User: How does a binder grip a site where acidic loops lie beside exposed hydrophobic side chains? Carboxylates are costly to pull out of water, while nonpolar groups favor burial. My target is a DUF4144 family protein from Salinivibrio, and I have a 63-residue helical minibinder.

Target: MTTYINYPALLIWQGDDELSYAPDSASLKVLSENLITEDDVLVDSQGVCWMSQDGGQYWQPSGQTMPLGQLVAHIQAHYAQLDQCCVGKMQFKDRAAAMASLAGGKYVPSGKE

Starting binder: PLSREELIALRRAYRRRYFRFQERVEERAAKGEATPEQEREDREFRRELIQALAILSRLIRAA

Co-folded model of the target and the binder:
Amino acid sequence: MTTYINYPALLIWQGDDELSYAPDSASLKVLSENLITEDDVLVDSQGVCWMSQDGGQYWQPSGQTMPLGQLVAHIQAHYAQLDQCCVGKMQFKDRAAAMASLAGGKYVPSGKE
Amino acid sequence: PLSREELIALRRAYRRRYFRFQERVEERAAKGEATPEQEREDREFRRELIQALAILSRLIRAA
């Protein structure tokens, strides 16, 4: 198990379908600074789930790994709450490609990127 | 009192405003349009948004 977060990563805000995209550690710091609670989860490109007890200053592995299918379901829920069409047809080669679909905070269907 | 779901939706709205605000600050800085007065107002607005988000997170946890 790595001691480092494999980017890109996604923040899953507790109870919320909206996700936030972190392409690198600097972006994660900006997203998490002053906003992270112990109930929020970060999922990295290797599927490792991370949590923080100190507002995002230090992240610890939770001991869980998220399969690609479950990650895609989160991404589908994210775009469904934005009323994006065709979310059920989303397909991604790997976790990094799936996470990159949220780059810039907007969805582009994987076949039309 | 607001339901847990309503509190989550409200926190989502405030979080979106926080990120949109950060984008505006970055855009002004990139254009060289940030003034000392605007930077002071930005710091105050940021503080208020962070306080609101922290309160909402506590309420959600309690609900």

Expert: Every structure and binding effect here comes from a computer model, not from measurement. On the binder's first helix, Arg12, Arg15 and Arg16 face the target's acidic Asp16 and Glu18, while Tyr18 and Phe19 rest against target Leu35. The second helix sets Ile50, Leu53 and Arg61 against target Asn34, Leu35 and Glu38, respectively.

User: What does Ala54His with Arg61Lys do to the strength of the complex?

Expert: Nothing notable is predicted, so the starting design remains the current lead. On the second helix, His54 gains a hydrogen bond to the backbone of target Asn34, where alanine has no lasting contact. Lys61 keeps arginine's salt bridge to target Glu38 and adds one to Asp39, but loses the packing against Glu38.

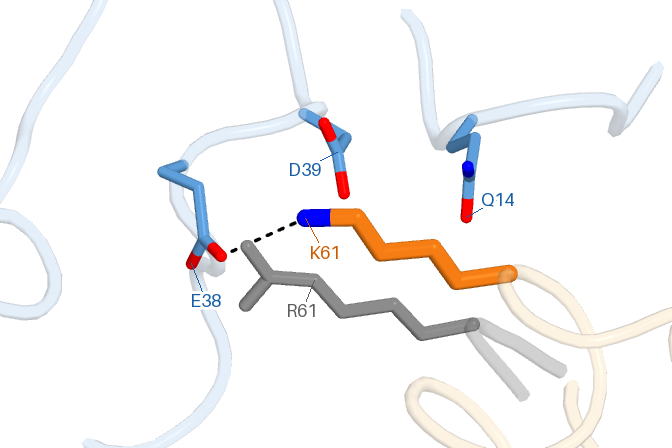
Arg61Lys near target Glu38 and Asp39, with the old side chain gray, the new one orange and target residues blue. The close-ups each come from a single predicted structure, whose polar contacts are dashed; a bond that most other predictions lack is treated as absent in the text.

User: Weaker or stronger: the binder with Arg11His and Ile50Tyr?

Expert: Much weaker, by prediction. In the current lead, Arg11 on the first helix hydrogen-bonds to the backbone of target Gln14, and Ile50 lies against target Asn34. The mutant cannot be placed reliably. Histidine may be too short or tyrosine too bulky, but their effects cannot be separated.

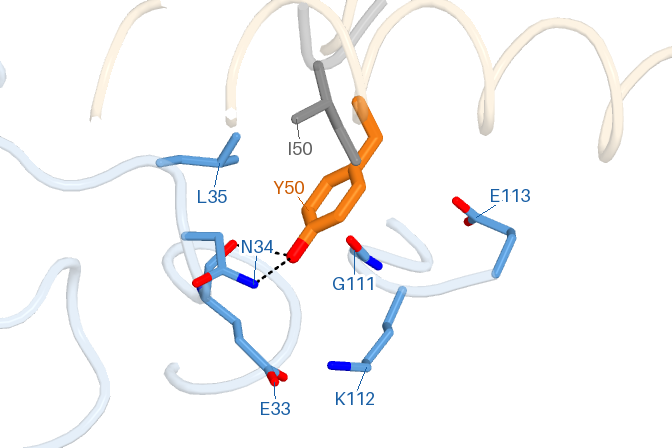
Ile50Tyr beside target Glu33, Asn34 and Leu35.

User: Does Arg11Ile with Arg15Ser tend to improve or spoil binding?

Expert: It is predicted to spoil it badly. Binder Arg15 normally lies against target Trp13 and forms salt bridges with Asp16 and Glu18. Serine lacks that reach and charge, and isoleucine's side chain cannot supply Arg11's hydrogen bond. These losses are inferred, since no dependable bound arrangement emerges.

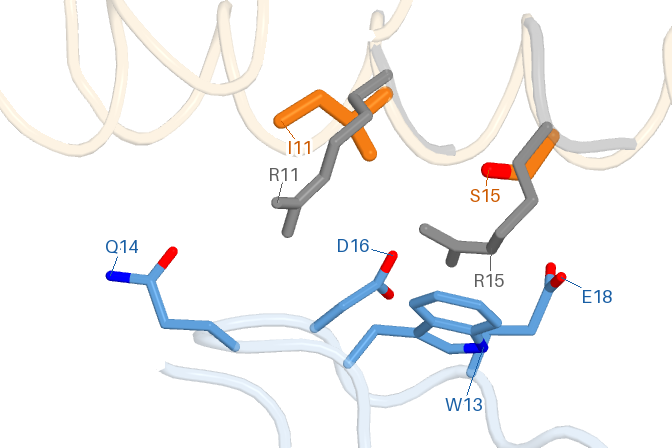
Arg15Ser and Arg11Ile laid onto the current lead's pose, near target Trp13, Gln14, Asp16 and Glu18.

User: Is Phe19Tyr with Arg61Lys an upgrade over the current lead?

Expert: Yes, it is a predicted upgrade, and both replacements carry forward. Tyr19 keeps phenylalanine's packing against target Leu31 and Leu35 and adds a hydrogen bond to the Leu31 backbone, plausibly anchoring the ring. Lys61 pairs with target Asp39 instead of Glu38. Elsewhere, binder Arg12 gains a salt bridge to target Glu18, while binder Arg16 and Leu53 lose some contact. Since Arg61Lys also appears in a neutral mutant, tyrosine is the likelier contributor, though it is never tested alone.

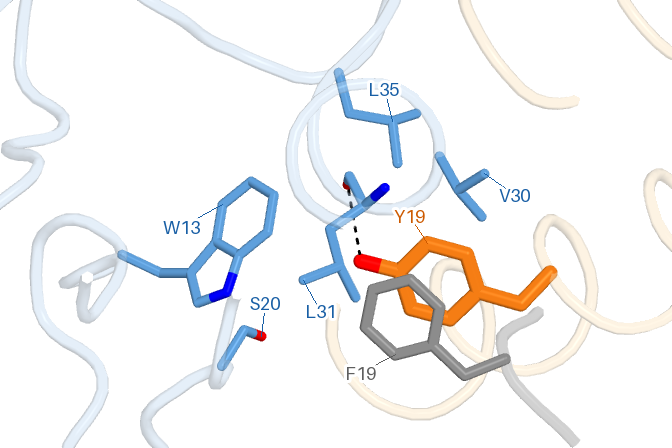
Phe19Tyr among target Trp13, Val30, Leu31 and Leu35.

User: What do Arg15Met and Arg16Lys do to the complex?

Expert: They weaken it greatly in the model, leaving its geometry uncertain. Lysine retains the charge that binder Arg16 offers target Glu18. Methionine might mimic Arg15's packing against target Trp13 and Leu35, but cannot form its salt bridges, a plausible cause of the loss.

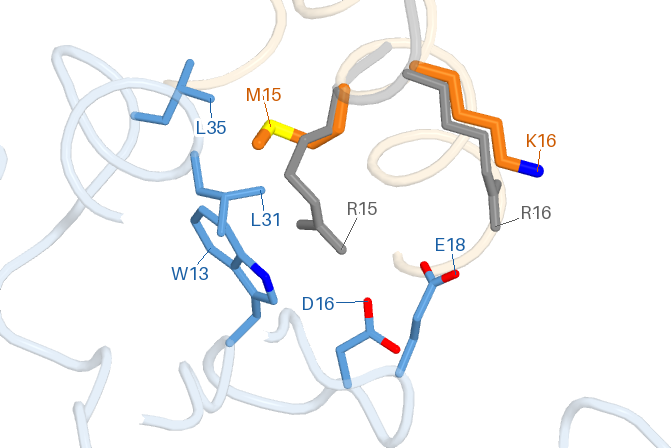
Arg15Met and Arg16Lys laid onto the current lead's pose, near target Trp13, Asp16 and Glu18.

User: Weaker or stronger with Arg15Glu and Arg16Tyr?

Expert: Far weaker, as computed. Both arginines normally pair with target Glu18, and Arg15 with Asp16 too. The mutant has no trustworthy placement, but removing these positive charges and aiming a carboxylate at an acidic loop probably turns attraction into repulsion.

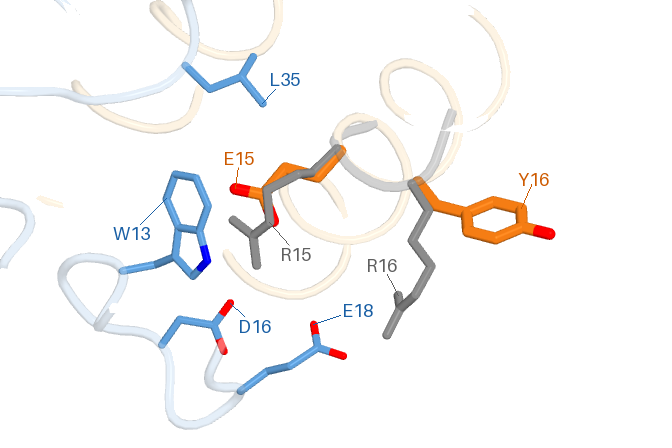
Arg15Glu and Arg16Tyr superimposed on the current lead's pose, beside target Asp16 and Glu18.

User: Do Arg12Gln and Lys61Ala tend to improve or spoil binding?

Expert: They are expected to spoil it severely. Binder Arg12 forms salt bridges with target Asp16 and Glu18 and a hydrogen bond with Gln81. Glutamine still touches both acids and hydrogen-bonds to Asp16, but is uncharged. Ala61 gives up the bridge to target Asp39 and only grazes Gln14. A new bridge from binder Arg11 to target Asp16 apparently cannot offset the combined losses.

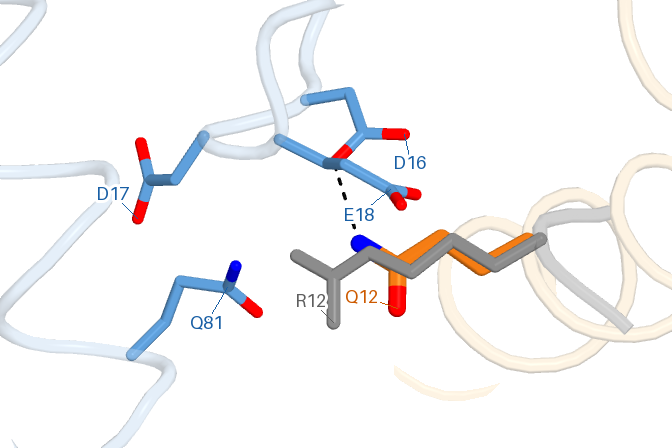
Arg12Gln near target Asp16, Glu18 and Gln81.

User: Is Arg15Trp with Tyr19Val an upgrade?

Expert: No, it is a steep predicted downgrade, with no convincing docked structure. Tryptophan cannot replace Arg15's charge at target Asp16 and Glu18, and valine lacks Tyr19's ring and hydroxyl for target Leu31. Both the acidic and hydrophobic patches probably lose a partner.

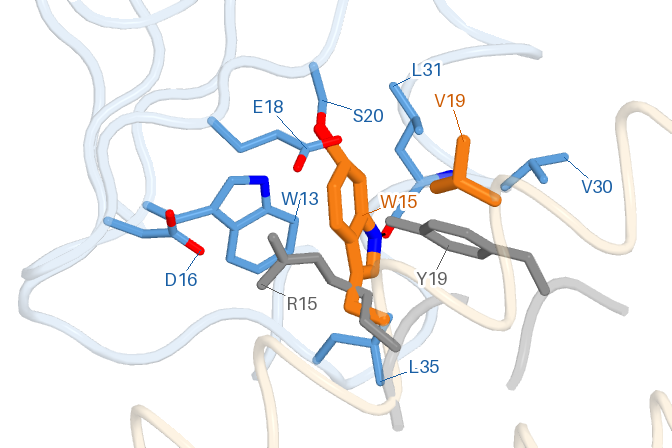
Arg15Trp and Tyr19Val with target Trp13, Asp16, Glu18, Leu31 and Leu35.

User: What do Ile8His and Arg15Met do to binding strength?

Expert: They sharply reduce it in the prediction. On the first helix, Ile8 normally rests on target Gly15 and Asp16. The new contacts are too uncertain to read, but the recurring decline whenever binder Arg15 is replaced points toward that arginine, without clearing His8.

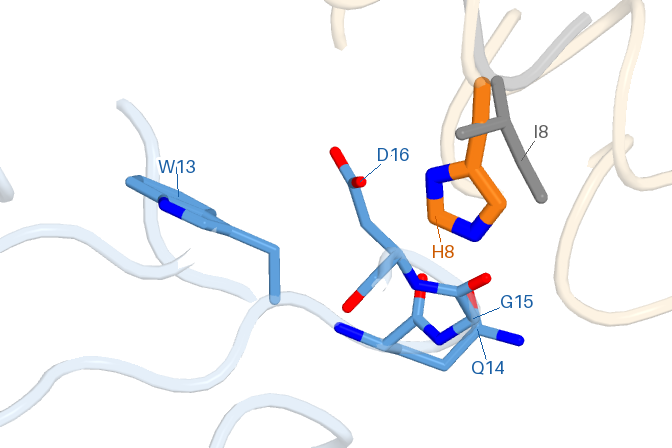
Ile8His laid onto the current lead's pose, near target Gly15 and Asp16.

User: Weaker or stronger: the binder with Leu53His and Ile55Glu?

Expert: Stronger, by prediction, and this mutant becomes the current lead. On the second helix, Leu53 only brushes target Leu35, whereas His53 packs against both Trp13 and Leu35. Its flat ring may fit that surface better. Neither residue at binder position 55 holds a target contact, although glutamate could help indirectly. Binder Ile8 meanwhile loses touch with target Gly15.

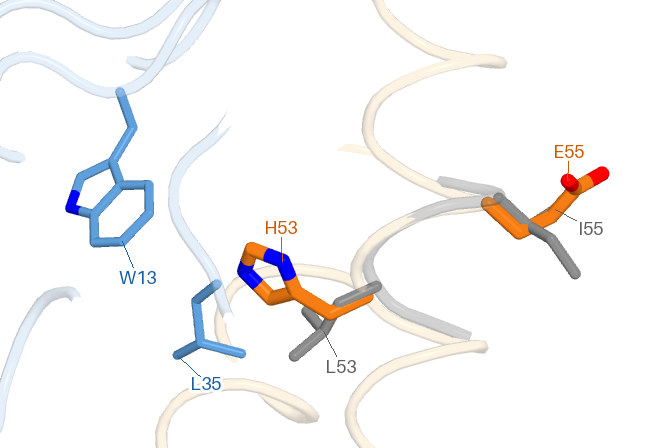
Leu53His and Ile55Glu with target Trp13 and Leu35.

User: Does Arg16Ile with Tyr19Ala improve or spoil binding?

Expert: It tends to spoil it in the model. Neither new side chain engages the target consistently, so the salt bridge to target Glu18 goes, along with tyrosine's hold on target Leu31 and Leu35. Binder Arg11 and Tyr18 gain hydrogen bonds to target Gln14 and the Glu33 backbone, respectively, seemingly too little compensation.

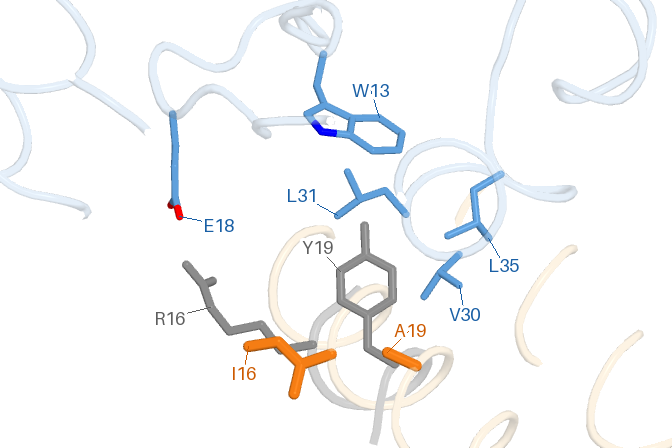
Tyr19Ala and Arg16Ile with target Glu18, Leu31 and Leu35.

User: Is Leu10Arg with Ala54His an upgrade over the current lead?

Expert: No, it is a predicted sideways move and is not kept. Position 10, on the binder's first helix, stays out of the interface. His54 hydrogen-bonds to the target's Asn34 backbone and touches Leu35, but binder Tyr19 loses its own contact with that leucine, so gain and loss may cancel.

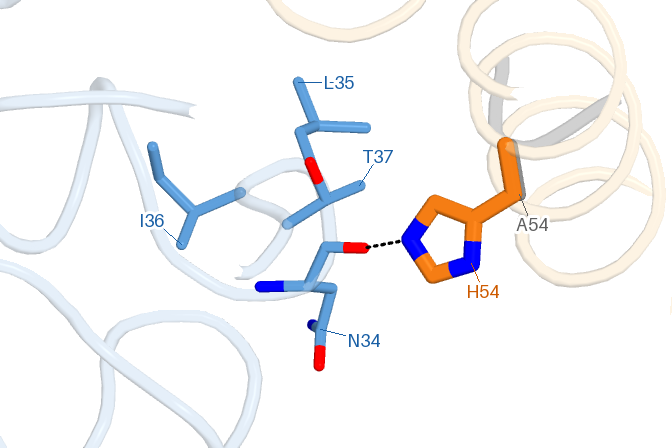
Ala54His beside target Asn34 and Leu35.

User: What does Gln22Met with Ala54His do to the complex?

Expert: Nothing notable to its computed strength, so the current lead stands. Neither glutamine nor methionine at first-helix position 22 settles against the target. His54 again reaches target Asn34 and Leu35, while binder Tyr18 loses a hydrogen bond to Asn34, perhaps another even exchange.

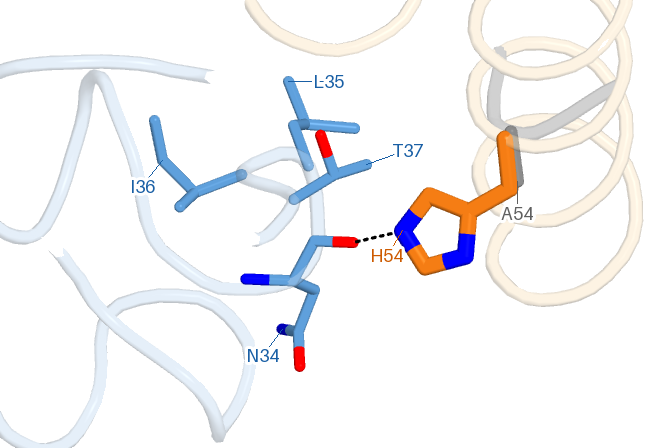
Ala54His alongside target Asn34, Leu35, Ile36 and Thr37.

User: Weaker or stronger with Ile50His and His53Phe?

Expert: Much weaker, according to the model. The contacts do not explain it: His50 still meets target Asn34, Phe53 still meets target Trp13 and Leu35, and binder Arg12 even gains packing against target Asp16. Both mutants replacing Ile50 fare badly, hinting that rings suit that position poorly, but each carries another replacement.

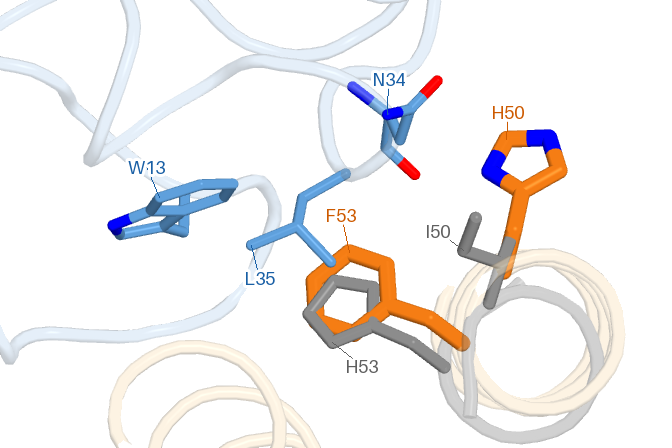
His53Phe and Ile50His near target Trp13, Asn34 and Leu35.

User: Do Arg16His and Ala54His tend to improve or spoil binding?

Expert: They seem to do neither in the prediction, and are not kept. His16 trades arginine's salt bridge to target Glu18 for a hydrogen bond and packing. His54 bonds to the target's Asn34 backbone, and binder Ile8 regains target Gly15. Against that, binder Arg12 loses its bridge to target Glu18, Tyr18 its bond to target Asn34, and Tyr19 its contact with target Leu35.

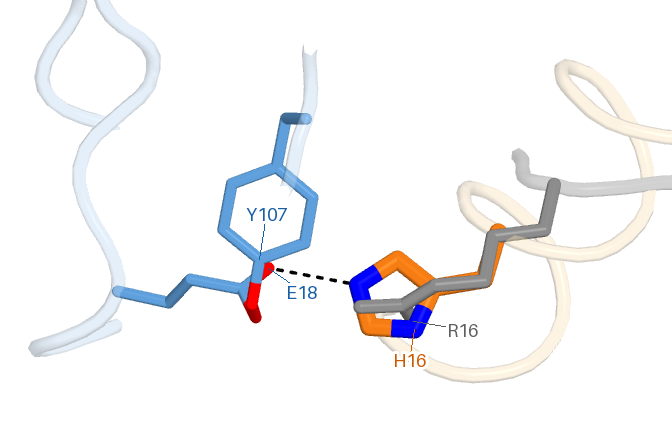
Arg16His with target Glu18 and Tyr107.

User: Is Arg16His with Arg47Gln an upgrade?

Expert: No, predicted binding moves sideways, leaving the current lead in place. His16 again hydrogen-bonds to target Glu18 and also touches target Pro109 and Ser110. Position 47, on the second helix, has no persistent partner either way. A neutral hydrogen-bond donor thus appears adequate at binder position 16.

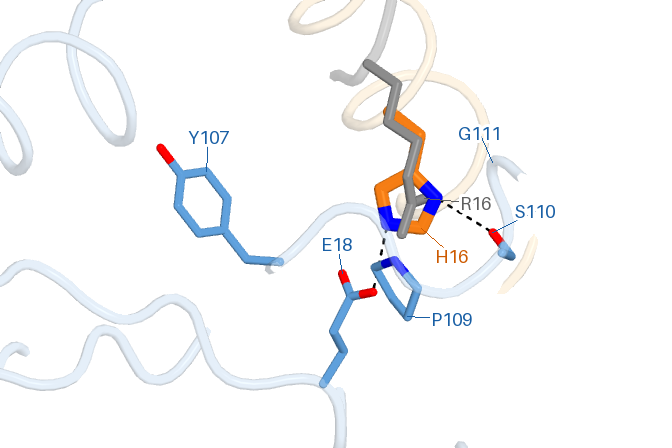
Arg16His near target Glu18, Pro109 and Ser110.

User: What do Arg47Gln and His53Tyr do to the strength of the complex?

Expert: Nothing notable is predicted, and neither carries forward. Gln47 again stays clear of the target. Tyr53 keeps histidine's contact with target Leu35 but loses Trp13, while binder Ile8 recovers target Gly15. Position 53 apparently tolerates another polar ring.

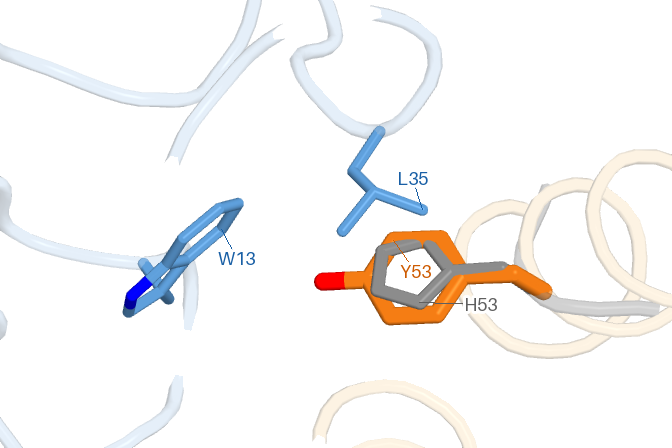
His53Tyr beside target Trp13 and Leu35.

User: Which design comes out best, and what does this target want?

Expert: The best carries Phe19Tyr, Leu53His, Ile55Glu and Arg61Lys. It is predicted to bind far better than the start, with a confidently modelled interface.

Final binder: PLSREELIALRRAYRRRYYRFQERVEERAAKGEATPEQEREDREFRRELIQAHAELSRLIKAA

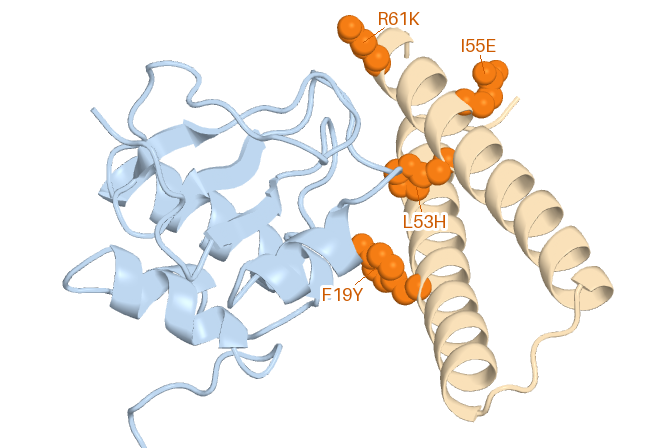
The whole final complex, with the target pale blue, the binder pale orange and side chains that differ from the start as orange spheres.

The predictions favor long, positive side chains facing target Asp16 and Glu18. Binder Arg15 has the strongest case, pairing with both acids while packing against target Trp13 and Leu35. Binder Arg12 shares those acids, Lys61 meets target Asp39, and position 16 accepts arginine or histidine.

Over the hydrophobic patch, they favor polar rings: binder Tyr19 to cover target Leu31 and Leu35 and bond to the backbone, and histidine or tyrosine at position 53. Because the replacements come in pairs, these individual roles remain inferences.

The models argue against replacing binder Arg15, removing the charges at positions 12 and 61 together, or shrinking Tyr19, and suggest keeping Arg11 and Ile50. An extra hydrogen bond, like that from binder His54, need not improve predicted binding, so judge each new contact together with what its neighbors lose.